# Mutations in a nanobody designed against a Bacillota transcription activator

The starting design was a 123-residue nanobody (VHH), modelled with all three CDR loops against an effector-binding transcription activator from Bacillota, or possibly one domain of it. All structures and binding changes described here were computed, not measured.

Target sequence: MLQEGAGIKRMPVLTVAYLNRKGPLDGLPAACRELYAWVKSRGYQVAGPPIGVYHSNPLDVPPQELLWEAQLPLKPGTPLSEPLNDGPGVKKVPAREVAYTFNRGAFTTVGAVMRALFAWIFANGYRLAGPAEEVYLNDLESTPIAEMETEVRFPIEKRVPRRS

Starting design: QVQLVETGGGLVQAGGSLRLSCAASGSIPNIYLMGWFRQAPGKEREFVATIRLRNGSPYYADSVKGRFTISRDNGKNMVYLQMHSLKPEDTAIYYCAASWTLEKRIPEKYAYWGQGTQVTVSS

Here is the predicted structure of the unmutated complex.
Amino acid sequence: MLQEGAGIKRMPVLTVAYLNRKGPLDGLPAACRELYAWVKSRGYQVAGPPIGVYHSNPLDVPPQELLWEAQLPLKPGTPLSEPLNDGPGVKKVPAREVAYTFNRGAFTTVGAVMRALFAWIFANGYRLAGPAEEVYLNDLESTPIAEMETEVRFPIEKRVPRRS
Amino acid sequence: QVQLVETGGGLVQAGGSLRLSCAASGSIPNIYLMGWFRQAPGKEREFVATIRLRNGSPYYADSVKGRFTISRDNGKNMVYLQMHSLKPEDTAIYYCAASWTLEKRIPEKYAYWGQGTQVTVSS
């Protein structure tokens, strides 16, 4: 299940352009394209790969009910903004520890990887501190989704031992 | 924001060896590849070698395979290029580069670049 195993790392504060969406995950590439275009139109500078944030596991929720977010990291210091209507905004994501692993197939395979990573997190004395994230490490325009290499993350925190 | 600093360049006779080093600082958890490109006078920048930081998997241009070894030091955010059996054709400015992608060979996919270090191989 976890082809390259799992690890833990500390992520710094990020500034991201973001879009919230509902529905089938095959809309994620189009949402990322919308973010790239919007960022370019504002004169902002991209500072990292696109990220999908999954508010539920695709294996557990019907496609039409999935809530997810597309994010595009920006240069620190980019002005923050609230979304206009259904459009993009800019926000900070706090520094945090994450558990991570790697996936091939992006949103078509991520559900199983999320389950396996969750099990690993629990077995290692952590609990989830936020939704799963998937970081796209190949070019979305030229890479078939089935071949897409991604990093899957969960924000985590240590569990407090129960007293006796 | 990642900053890269190369060291180890110099003059060496053909058949000799050099070791290049690259120190990375800044937003390291966002970097997935670190590697080396080179540019000879009048030529375009060409891929030499890169390493996947998570697992240490190395990737090489055909022209250097078997002669160069890329490696990493996880604890020090350092990447090394050990060059053996150097040829006059290896003469170039060598640039350290880092990417937030897994696109190994394409210079345009590397967002961060060092200033370069000169390697000169004399006959």

Residues are numbered sequentially along each chain, not by an antibody scheme. In CDR1, the Pro29 backbone hydrogen-bonded to target Lys9, while Tyr32 lay against target Phe102, Leu137 and Glu151 and hydrogen-bonded to Glu151 and Arg153. In CDR2, Arg52 formed a salt bridge with target Glu4, and Arg54 rested on target Tyr100 and Phe102. In CDR3, Trp100 covered the target stretch from Val46 to Pro49. Binder Leu102 made a backbone-to-backbone hydrogen bond with target Leu137 and packed against Leu137 and Glu149, while binder Glu103 hydrogen-bonded to target Asn138 and the Asp139 backbone. This design served as the first lead.

(1) As a variant of the current lead, Y32R was predicted to be a far weaker binder. The nanobody could no longer be placed reliably on the target. Arginine can donate hydrogen bonds, but its flexible, charged side chain was presumably a poor substitute for the ring lying against target Phe102 and Leu137.

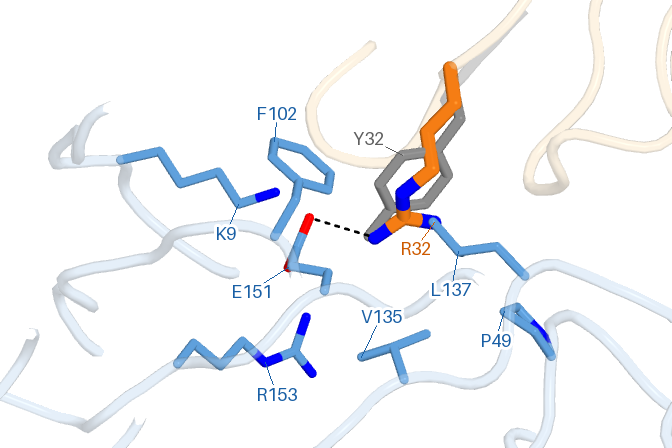
Y32R near target Phe102, Leu137, Glu151 and Arg153, with the old side chain in gray, the new one in orange and target residues in blue. Dashes in these pictures mark polar contacts in a single prediction; some don't hold up in repeat predictions, and the text doesn't count them.

(2) The Y32D+T101F+E103H candidate's predicted affinity sank far below that of the current lead, and its position on the target was uncertain. The mutations removed the Tyr32 ring, added bulk where Thr101 had only grazed target Leu137, and replaced the glutamate bonded to target Asn138. Their individual effects could not be separated.

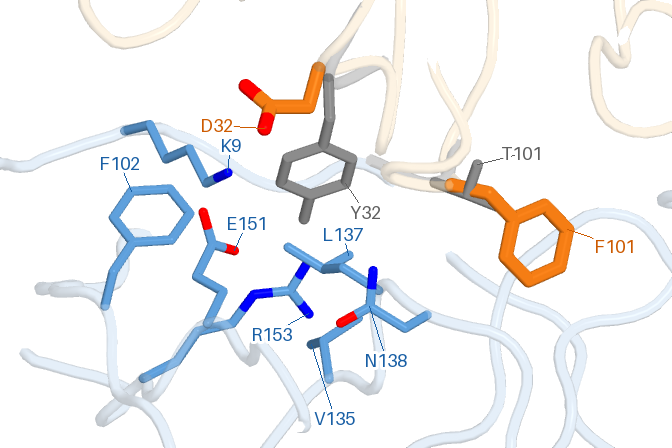
Y32D+T101F, laid onto the earlier design's pose, near target Phe102, Leu137, Asn138 and Glu151.

(3) Introduced into CDR3, Y112F gave a computed affinity that was essentially conserved. Tyr112 had only brushed target Ala47, and phenylalanine made no lasting contact, so the hydroxyl appeared to matter little at this edge of the interface. The mutation was not retained.

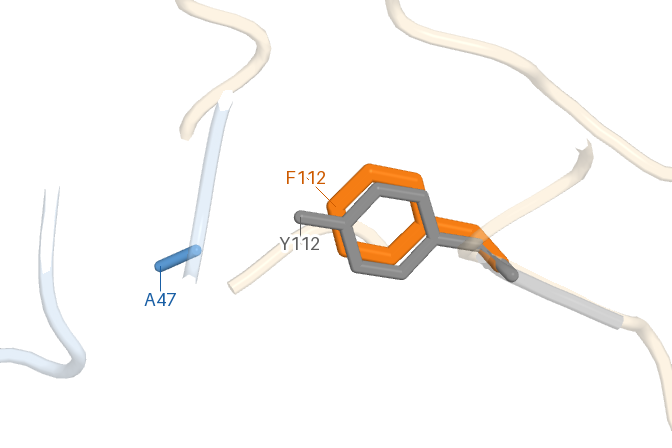
Y112F beside target Ala47.

(4) With N30D, the modelled affinity stayed about where it was. In CDR1, Asn30 had lightly touched target Met11, Pro12, Leu14 and Arg153, whereas aspartate only skimmed Met11. The new charge formed no salt bridge with Arg153, and binder Pro29 lost its hydrogen bond to target Lys9 without an evident net cost. The lead was unchanged.

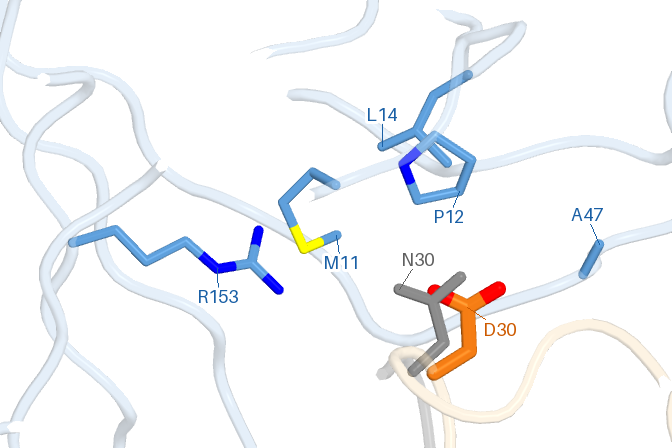
N30D near target Met11, Pro12, Leu14 and Arg153.

(5) There was reason to expect that P29A made binding neither stronger nor weaker. The backbone hydrogen bond to target Lys9 gave way to glancing contacts from Lys9 to Pro12. Proline's rigidity thus seemed dispensable, but the small alanine offered no advantage and was not kept.

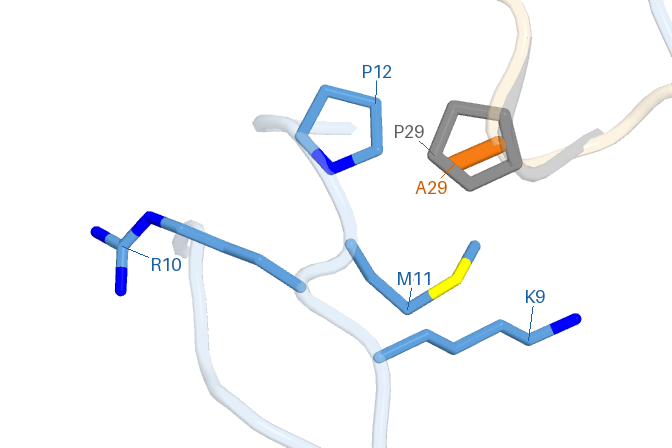
P29A beside target Lys9, Arg10, Met11 and Pro12.

(6) For P29R+Y32T+L102I, binding was expected to decrease sharply relative to the current lead. No dependable binding arrangement emerged. Threonine is probably too short to replace the Tyr32 ring against target Phe102 and Leu137, although the mutations facing target Lys9 and Glu149 may also have contributed.

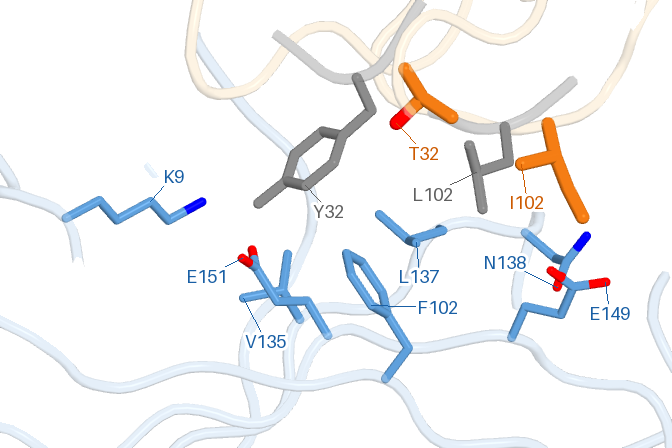
Y32T+L102I near target Phe102, Leu137, Glu149 and Glu151.

(7) As a variant of the current lead, Y32L was a far weaker binder in the prediction, with no well-defined placement on the target. Leucine is hydrophobic but lacks the flat ring and hydroxyl with which tyrosine had engaged target Phe102, Leu137, Glu151 and Arg153. Hydrophobicity alone was apparently insufficient, and the starting design remained the lead.

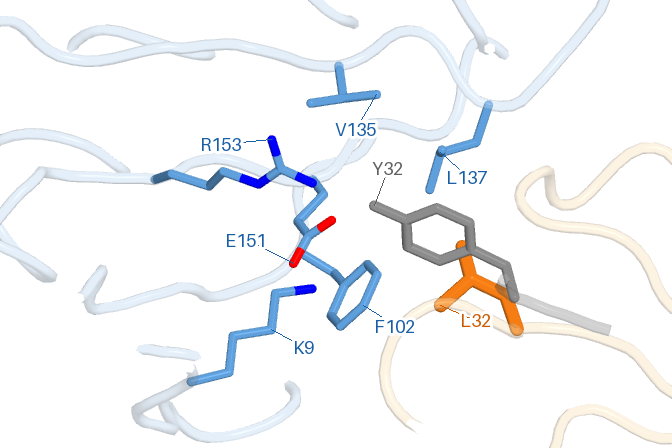
Y32L near target Phe102, Leu137, Glu151 and Arg153.

(8) The W100M+L102A+K104R candidate's predicted affinity rose above that of the current lead. Met100 touched only Gly48 of the target stretch that tryptophan had covered, while Ala102 preserved the backbone bond to target Leu137 and the packing against Leu137 and Glu149. Where Lys104 had made no stable contact, Arg104 formed a salt bridge with target Glu149, an acid well suited to its long, positively charged side chain. Binder Tyr32 also left target Glu151 to hydrogen-bond with Glu149, and binder Glu103 lost its packing against target Asn138. The salt bridge plausibly helped, but this comparison could not credit any single mutation. All three were carried forward.

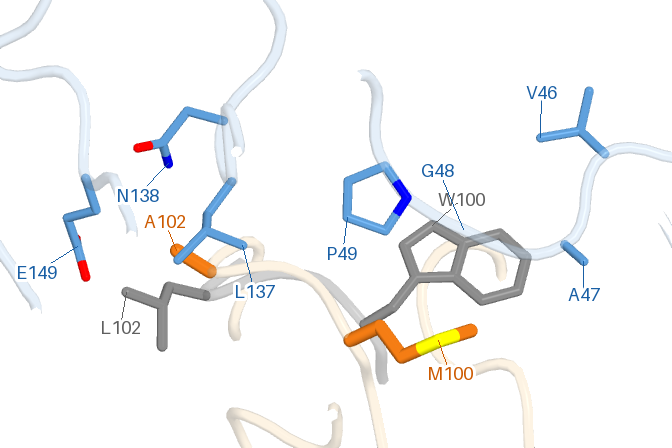
W100M+L102A near target Val46 to Pro49, Leu137 and Glu149.

(9) With P29Y, the computed affinity rose. Tyrosine kept the backbone hydrogen bond to target Lys9 and added packing against Met11 and Pro12, while binder Met100 gained contact with target Ala47. The ring probably covered a nonpolar patch that proline and alanine were too small to use. This candidate became the current lead.

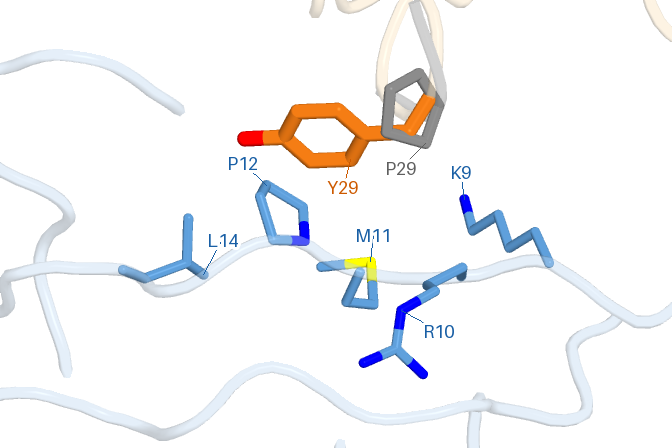
P29Y beside target Lys9, Met11, Pro12 and Leu14.

(10) There was reason to expect that A102L, a return to the starting residue, made binding weaker. Leucine made the same contacts with target Leu137 and Glu149 as alanine, but binder Tyr32 switched from target Glu149 back to Glu151 and Arg153. The larger side chain may therefore have acted by rearranging its surroundings. Ala102, now tested separately from its companion mutations, was retained.

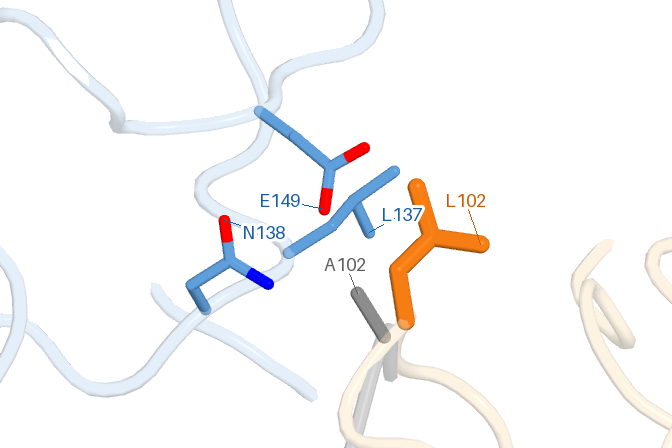
A102L beside target Leu137, Asn138 and Glu149.

(11) For M100D, binding was expected to decrease relative to the current lead. Methionine had lain across target Ala47 and Gly48, whereas aspartate met only Pro49. These loop residues offer no positive charge to offset the cost of drawing a carboxylate out of water, which probably explained the loss. Met100 stayed.

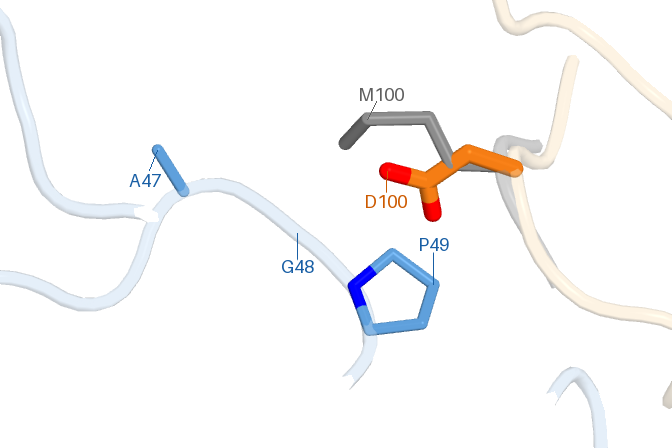
M100D beside target Ala47, Gly48 and Pro49.

(12) Retested in the current lead, Y32L was again predicted to be a far weaker binder. Leucine still reached target Phe102 but lost the packing against Leu137 and the hydrogen bond to Glu149. Binder Arg104 also lost its salt bridge with that glutamate, which paired with binder Arg52 instead. The gains elsewhere had evidently not made Tyr32 dispensable.

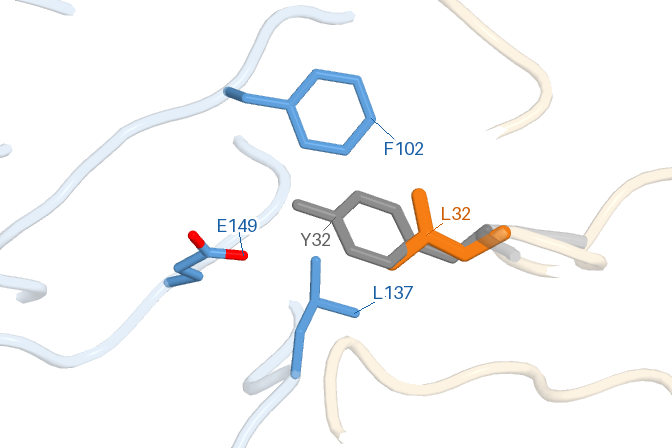
Y32L beside target Phe102, Leu137 and Glu149.

(13) The R54F candidate's modelled affinity rose above that of the current lead. In that lead, Arg54 had hydrogen-bonded to target Tyr100 and the backbones of Glu4 and Ala6, besides resting on Tyr100 and Phe102. Phenylalanine gave up those bonds but packed against both aromatic residues and the target's Glu4, Gly5 and Ala6. Binder Met100 also reached target Pro49. A nonpolar ring between the loop and the aromatic surface was apparently worth more than hydrogen bonds that water could also supply. R54F was carried forward.

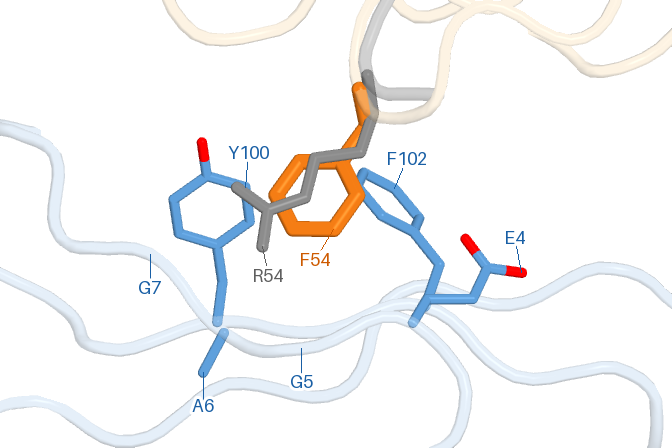
R54F near target Glu4, Gly5, Ala6, Tyr100 and Phe102.

(14) Introduced together, Y29F+Y32W+M100I gave a predicted affinity that was severely compromised. Phe29 reproduced the contacts of tyrosine. Trp32 lay against target Phe102, Leu137 and Glu151 but made no hydrogen bond to Glu149, and Ile100 kept target Pro49 while losing Ala47 and Gly48. New contacts from binder Arg52 to target Glu149 and binder Phe54 to target Thr101 did not compensate. Y32W and M100I seemed the likelier causes, though neither was tested alone.

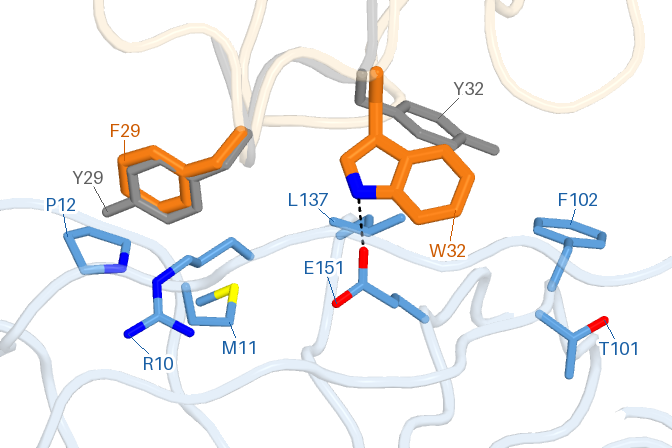
Y29F+Y32W near target Met11, Pro12, Phe102, Leu137 and Glu151.

(15) With Y29W+F54L+N55S, the computed affinity fell steeply. Trp29 kept the tyrosine's contacts and added target Leu14. Leu54 held target Tyr100 and Phe102 but lost the loop from Glu4 to Ala6, and Ser55, like asparagine, only grazed target Glu4. Binder Tyr32 shifted from target Glu149 to Glu151, while binder Arg52 bridged to Glu149. The lost loop packing or the Tyr32 shift may have been responsible, but no mutation was isolated. None was kept.

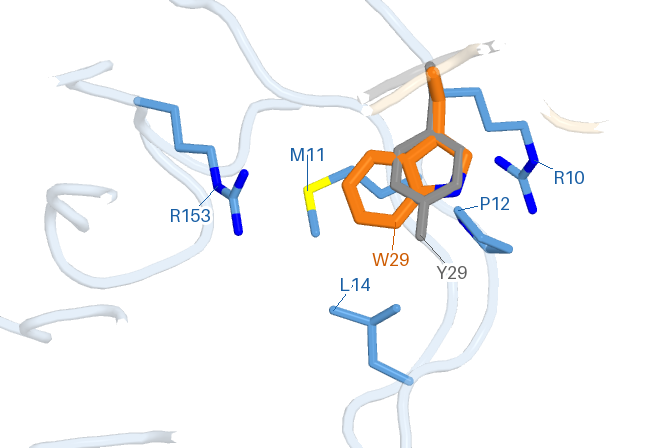
Y29W near target Met11, Pro12 and Leu14.

(16) There was reason to expect that F54H made binding weaker. Histidine hydrogen-bonded to target Glu4 and packed against Glu4 and Phe102, but lost Gly5, Ala6 and Tyr100. Binder Arg52 exchanged its salt bridge with target Glu4 for one with Glu149. As with arginine at position 54, hydrogen bonding seemed a poor trade for broad packing, and Phe54 was retained.

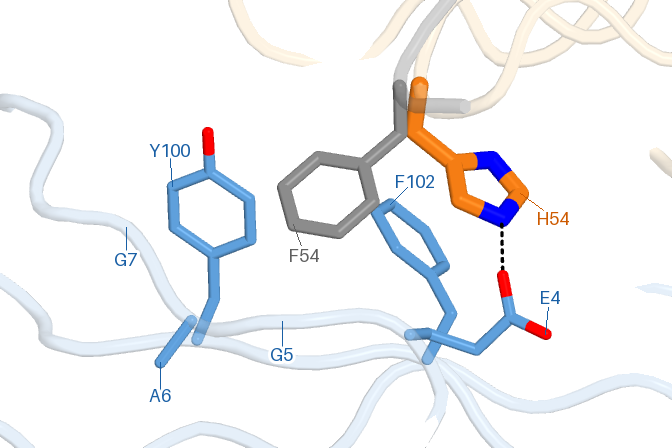
F54H near target Glu4, Gly5, Ala6, Tyr100 and Phe102.

(17) For Y32M, binding was expected to decrease relative to the current lead. Methionine preserved the packing against target Phe102 and Leu137 but lost the hydrogen bond to Glu149, while binder Glu103 gained contacts with target Asn138 and Asp139. The penalty was smaller than that of leucine in earlier leads, perhaps because the flexible chain still reached Leu137. Tyr32 remained.

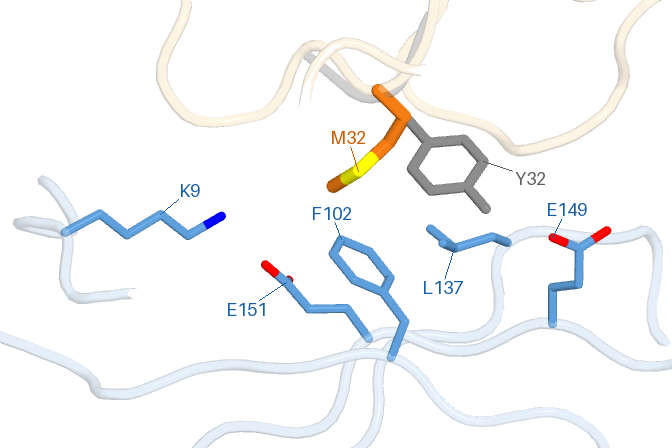
Y32M near target Phe102, Leu137, Glu149 and Glu151.

(18) As a variant of the current lead, T101I was predicted to be a weaker binder. Isoleucine turned threonine's light contacts with target Pro49 and Leu137 into firm packing, but binder Glu103 lost its hydrogen bond to target Asn138. The added bulk may have nudged CDR3 out of position, and the mutation was not adopted.

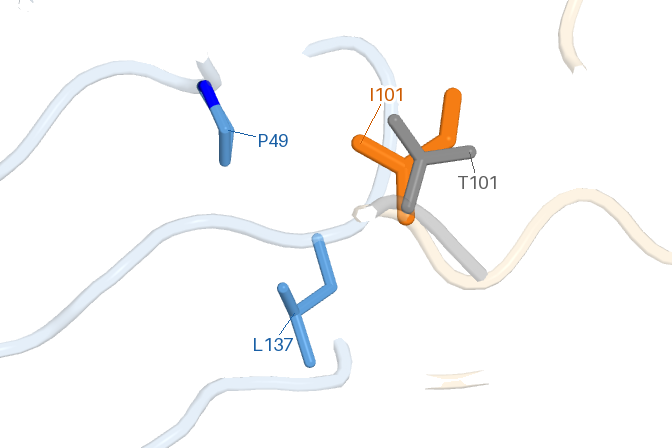
T101I beside target Pro49 and Leu137.

The best design overall was candidate 13, which carried P29Y+R54F+W100M+L102A+K104R. It was predicted to bind far more strongly than the starting design, and its interface was modelled with confidence.

Final design: QVQLVETGGGLVQAGGSLRLSCAASGSIYNIYLMGWFRQAPGKEREFVATIRLFNGSPYYADSVKGRFTISRDNGKNMVYLQMHSLKPEDTAIYYCAASMTAERRIPEKYAYWGQGTQVTVSS

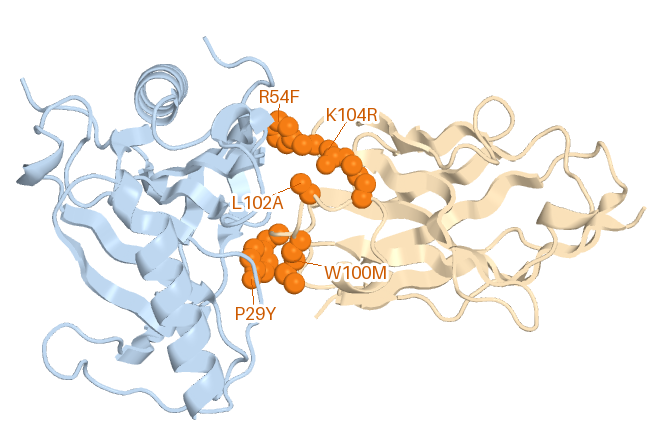
The whole final complex, with the target in pale blue, the binder in pale orange and the side chains that differ from the start as orange spheres.

The predictions favored three aromatic residues on the binder. Tyr32 combined packing against target Phe102 and Leu137 with a hydrogen bond to Glu149, and every candidate that replaced it fared worse. At position 54, phenylalanine spanned the target's Glu4 to Ala6 loop and its Tyr100 and Phe102, and was preferred to arginine or histidine. At position 29, tyrosine covered target Met11 and Pro12 while keeping the backbone bond to Lys9.

In CDR3, the favored combination was a nonpolar Met100 along target Ala47 to Pro49, threonine rather than isoleucine at 101, and a small Ala102 whose backbone paired with target Leu137. Polar contacts completed the interface, linking binder Glu103 to target Asn138, binder Arg104 to target Glu149 and, in CDR2, binder Arg52 to target Glu4, although none of these three binder residues was mutated alone. Conservative mutations at binder positions 30 and 112 made little difference.

The predictions argued against replacing Tyr32, placing an acid at position 100, putting a polar side chain at 54, or adding bulk at 101 or 102. They also cautioned against judging a mutation by its new contacts alone, since extra packing or an added salt bridge often came with the loss of an interaction elsewhere.